Q: Which surface of the target does this nanobody cover? The target is a Thermotoga protein with a ribosomal protein eL8/eL30/eS12/Gadd45 domain.

Target sequence: MEDQIRRKVYSYIGFAVRARKIVFGKERIRAYIRSPREKKLIIIAEDTSERMKRDTIMRCENKKVPYVIMFSKEELGRLLDKPAVSVIGLEEDNLIDAILGMVK

Starting binder: QLQLVESGGGLVQAGGSLRLSCTASGSAAVMGWFRQGPGKEREFVASIFVVSGRPYYVDSVKGRFTISRDNAKNTLYLQMNSLKSEDTAVYYCAASFAGGTKEYYHWGKGTRVTVSS

A: It covers a helix carrying target E61, the neighboring strand around Y67, and both ends of the chain. All structures and binding effects here are predictions, not measurements. Numbering is sequential along each chain, without an antibody scheme, and substitutions are always in the binder.

Q: What do G100S and Y105S do as a first step?

A: G100 lightly brushes target C60, E61, K64, V65 and Y67, while Y105 rests against target K104. Predicted affinity decreases sharply. No reliable binding pose emerges, and neither substitution can be blamed alone.

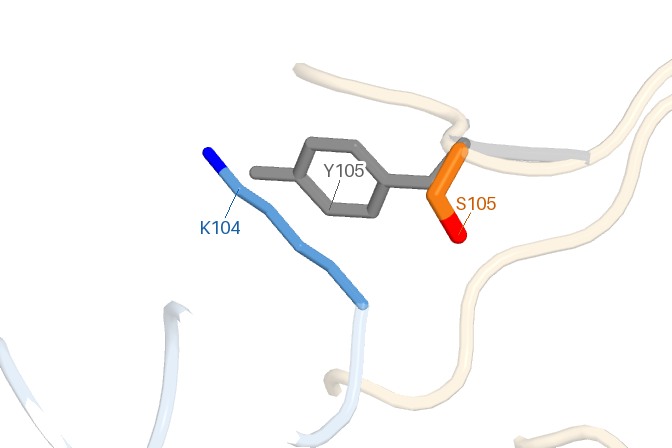
Y105S is overlaid on the earlier pose near target K104, with the old side chain gray, the new orange and the target blue. Only one of the repeated predictions is pictured each time, with dashes for its possible hydrogen bonds; some don't hold up in repeat predictions, and the text doesn't count them.

Q: And F49N with Y105D?

A: F49 lies against target E61, and Y105 against target K104. The pair ranks far lower than the start, with no dependable pose. Losing two aromatic rings may cost packing.

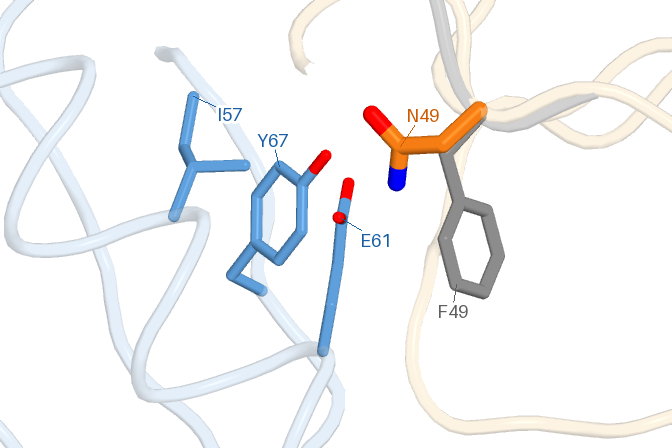
F49N is overlaid on the earlier pose beside target I57, E61 and Y67.

Q: What about G100Y and T101L?

A: G100 skims the target's K64 loop, and T101 contacts target P66. Predicted affinity decreases greatly, and the binder's placement is uncertain. Tyrosine may need more room than the glycine site offers.

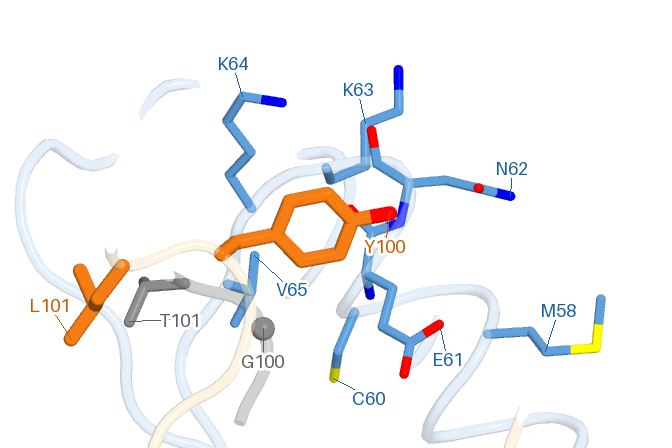
G100Y and T101L are overlaid on the earlier pose near target C60 through V65.

Q: How does F97W with G100R fare?

A: F97 touches target M1, and G100 borders the same loop. This variant ranks far below the start and lacks a trustworthy pose. Both residues grow, so crowding is plausible.

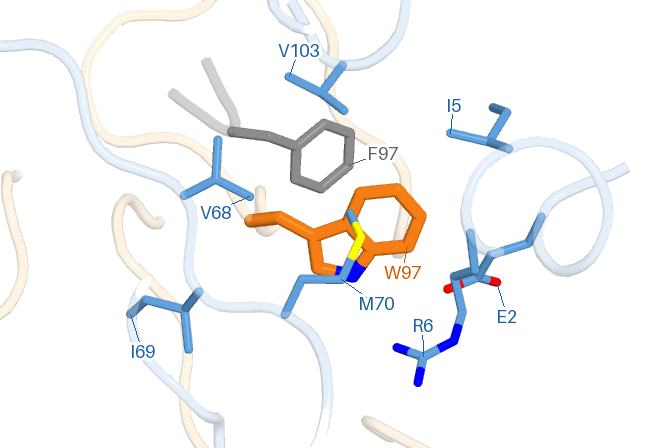
F97W appears among target E2, I5, M70 and V103.

Q: Suppose the step is F49Y with Y105E?

A: The original rings meet target E61 and K104, respectively. There is a large decrease in predicted affinity. Glutamate could in principle pair with lysine, but no credible pose supports that.

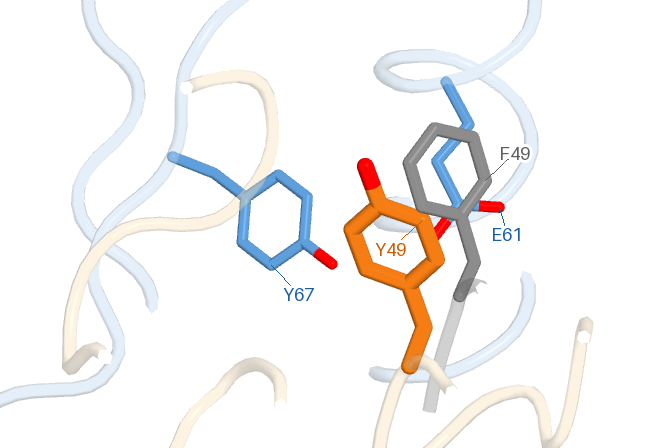
F49Y is shown with target E61 and Y67.

Q: What comes of F97I with T101L?

A: F97 sits against target M1, and T101 against target P66. The design ranks much lower, with its placement unresolved. Hydrophobic character alone seems insufficient at these sites.

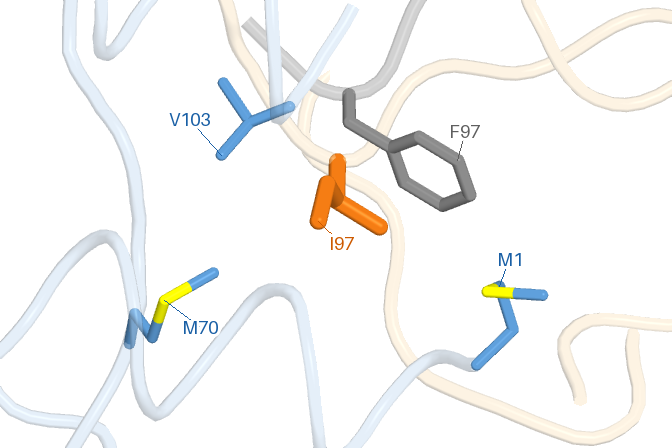
F97I is drawn beside target M1, M70 and V103.

Q: And R54E with F97N?

A: Binder R54 hydrogen-bonds to target N62, and F97 contacts target M1. Predicted affinity decreases, and the pose is uncertain. An acid near target E61 may be repelled, or asparagine may give up useful packing.

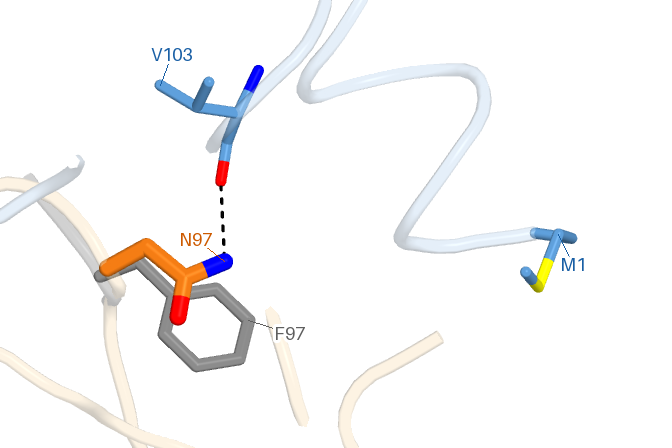
F97N appears with target M1 and V103.

Q: How about G100K and H106F?

A: G100 grazes the target's K64 loop, and H106 only just reaches target K104. This step ranks far lower, without a reliable pose. A long lysine might fit poorly beside the loop, though its effect is not isolated.

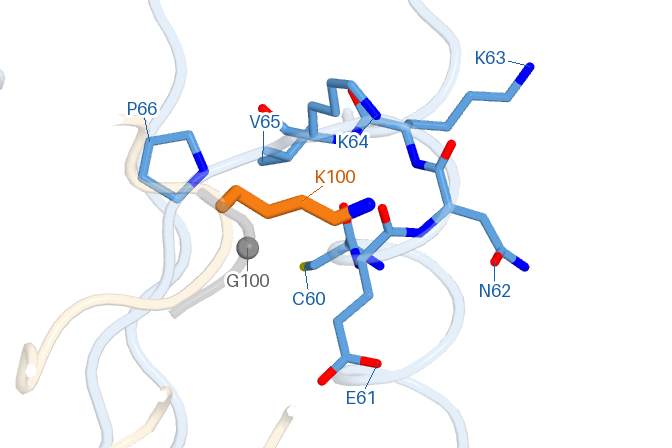
G100K is overlaid on the earlier pose along target C60 through P66.

Q: What happens with G99N and G100V?

A: G99 shares a backbone hydrogen bond with target Y67, which G100 lightly touches. Predicted affinity is essentially unchanged, so the start remains the best design so far. N99 keeps that bond and adds another to the same backbone, and both new residues contact target P66. The binder shifts, gaining a bond from S27 to target K53 but losing contacts with target E61, N62 and M1. Gains and losses may cancel.

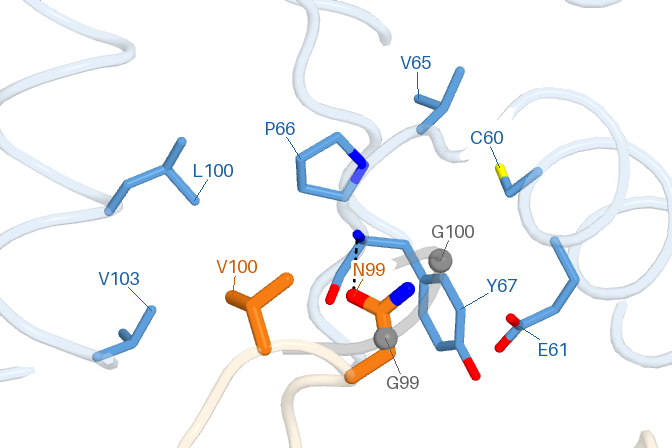
G99N and G100V are shown near target E61, P66 and Y67.

Q: And R54Y with Y105S?

A: Binder R54 bonds to target N62, and Y105 leans on target K104. Predicted affinity decreases steeply. With no dependable pose, contacts cannot explain why.

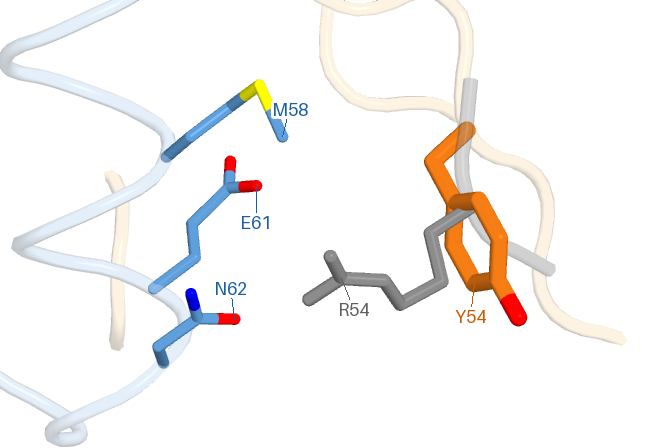
R54Y is drawn with target M58, E61 and N62.

Q: What do F49S and F97Y do?

A: The phenylalanines touch target E61 and M1, respectively. Predicted affinity increases greatly, making this the best design so far. S49 hydrogen-bonds to target E61, while binder S52 stops doing so. Y97 contacts target V103 as well as M1, and V51 reaches target K53. A small hydroxyl plausibly suits the glutamate while tyrosine extends the packing, but their shares are unknown.

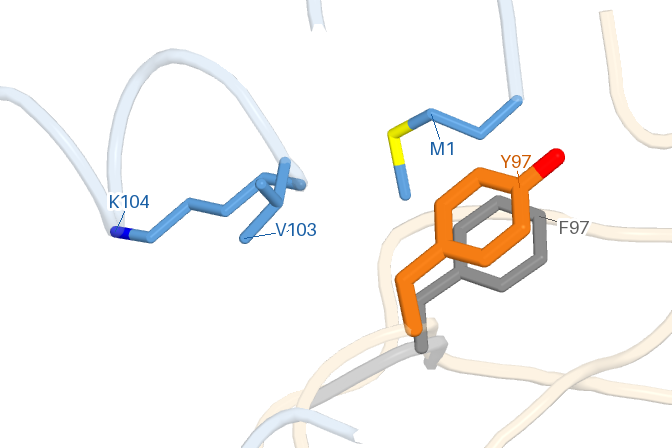
F97Y appears beside target M1, V103 and K104.

Q: On that design, what about S49K and G100N?

A: S49 bonds to target E61, and G100 brushes target P66 and its neighbors. The variant ranks far lower. The pose shifts: N100 settles against target P66, K49 hardly reaches target E61, and Y97 leaves target M1. Opposite charge apparently does not guarantee a well-placed bond.

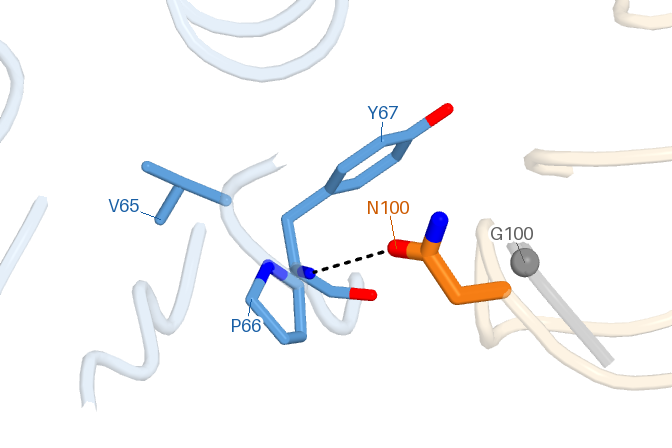
G100N is shown near target V65, P66 and Y67, with the old binder overlaid on the new pose.

Q: And A98P with Y105H?

A: A98 has faint contact with target Y67, V68 and L100, while Y105 meets target K104. Predicted affinity decreases markedly, and no convincing pose remains. Proline may distort the backbone beside binder G99.

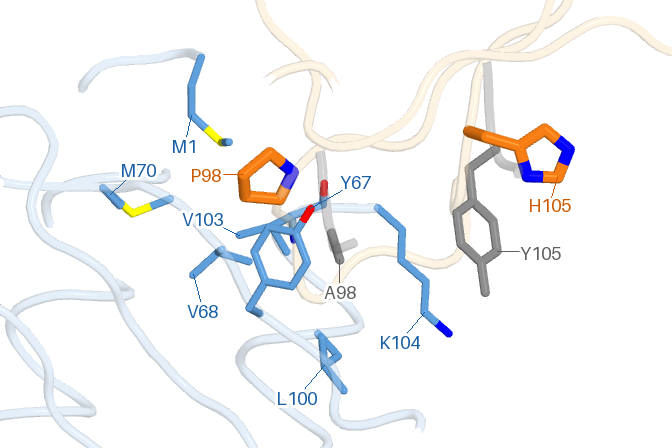
Y105H and A98P are overlaid on the earlier pose near target V68, L100 and K104.

Q: What about A98V with Y105S?

A: Again, A98 scarcely reaches target Y67, V68 and L100, and Y105 rests on target K104. This pair ranks higher and is carried forward. V98 nestles among target P66, V68, L100, V103 and K104, probably filling a largely hydrophobic space. S105 touches target K104 and hydrogen-bonds to its backbone. Either could contribute, and Y105S is evidently tolerable in this context.

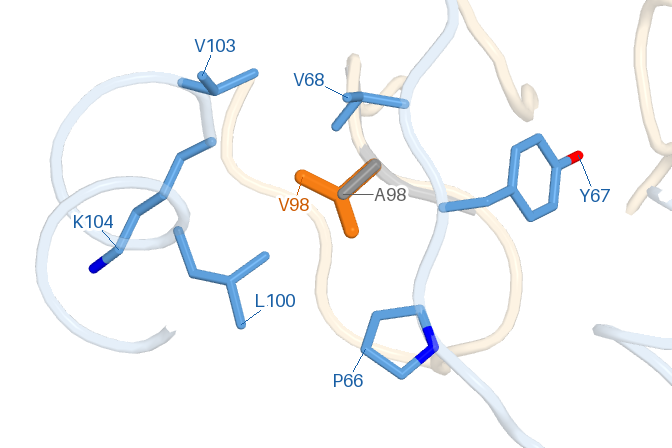
A98V is drawn among target P66, V68, L100, V103 and K104.

Q: How do G99V and S105Q fare?

A: G99 bonds to the backbone of target Y67, and S105 to that of target K104. The result ranks far below the best design so far, with no reliable placement. Branched valine may disturb the backbone pairing, or glutamine may be too long to replace serine.

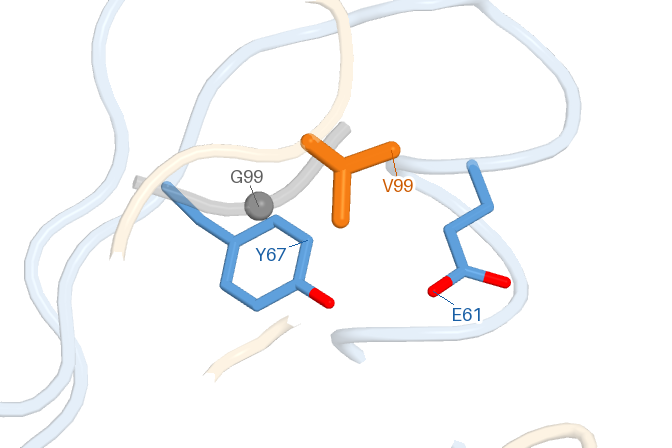
G99V appears with target E61 and Y67.

Q: And S52T with Y97L?

A: S52 now touches target M58, and Y97 touches target V103 and K104. The ranking is about level, so neither is kept. T52 contacts target I57 and makes a backbone hydrogen bond with target R54, while L97 retains only target V103. A gain at one site may offset a loss at the other.

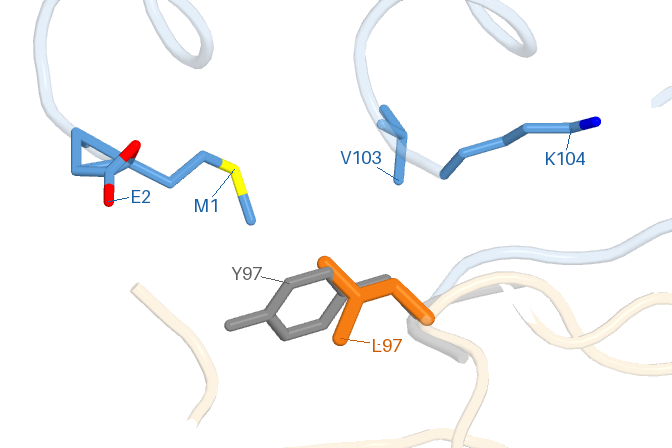
Y97L is shown near target M1, E2, V103 and K104.

Q: What does S49T with S52T give?

A: S49 bonds to target E61, and S52 lies against target M58. Predicted affinity increases, and both are kept. T49 preserves the bond and adds packing against target E61, while T52 contacts target R54 and I57. Binder Q1 also meets target E2, and binder R54 leaves target M58. Threonine's extra methyl group likely improves the fit without sacrificing the hydroxyl.

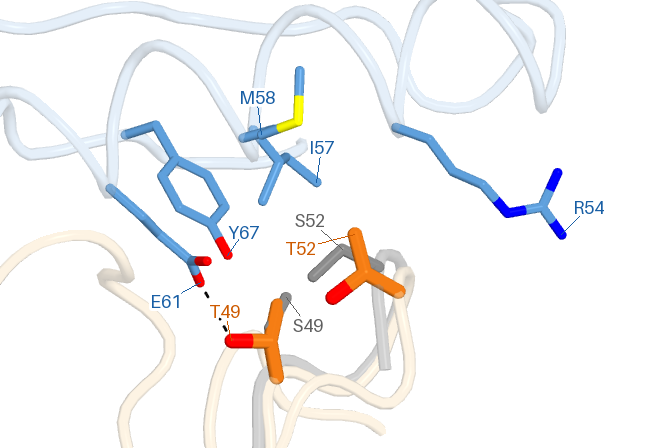
S52T and S49T are drawn with target R54, I57, M58 and E61.

Q: Which design ranks highest overall?

A: The one carrying F49T, S52T, F97Y, A98V and Y105S, whose predicted affinity is far above the start's.

Its sequence: QLQLVESGGGLVQAGGSLRLSCTASGSAAVMGWFRQGPGKEREFVASITVVTGRPYYVDSVKGRFTISRDNAKNTLYLQMNSLKSEDTAVYYCAASYVGGTKEYSHWGKGTRVTVSS

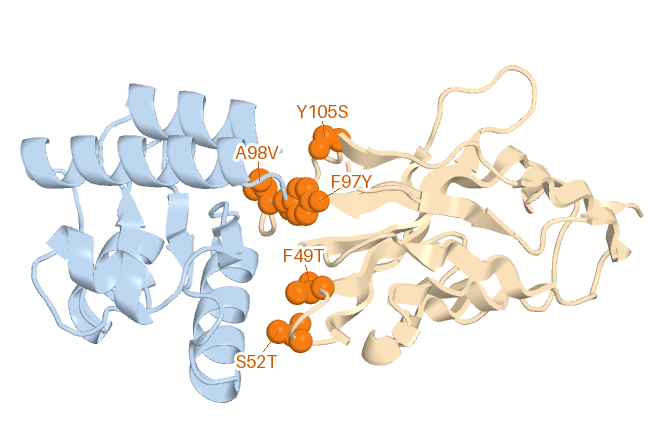
The whole complex shows the target in pale blue and the binder in pale orange, with side chains that differ from the start as orange spheres.

Q: So what does this target want from a binder?

A: Along the helix, the predictions favor threonines at binder positions 49 and 52, one bonding to target E61 and the other fitting against target R54 and I57. At the strand, they favor keeping the backbone bond from G99 to target Y67, with a compact hydrophobic valine at binder 98 reaching target V68 and L100. Near the chain ends, they favor tyrosine at binder 97 against target M1 and V103, and serine at binder 105 bonding to the backbone of target K104.

They disfavor most variants that replace binder G100, the exception being a level result with a shifted pose. Designs with proline at binder 98, valine at 99, lysine at 49 or an acid at 105 also rank far lower. Every substitution comes paired with another, so these preferences for single positions remain inferences.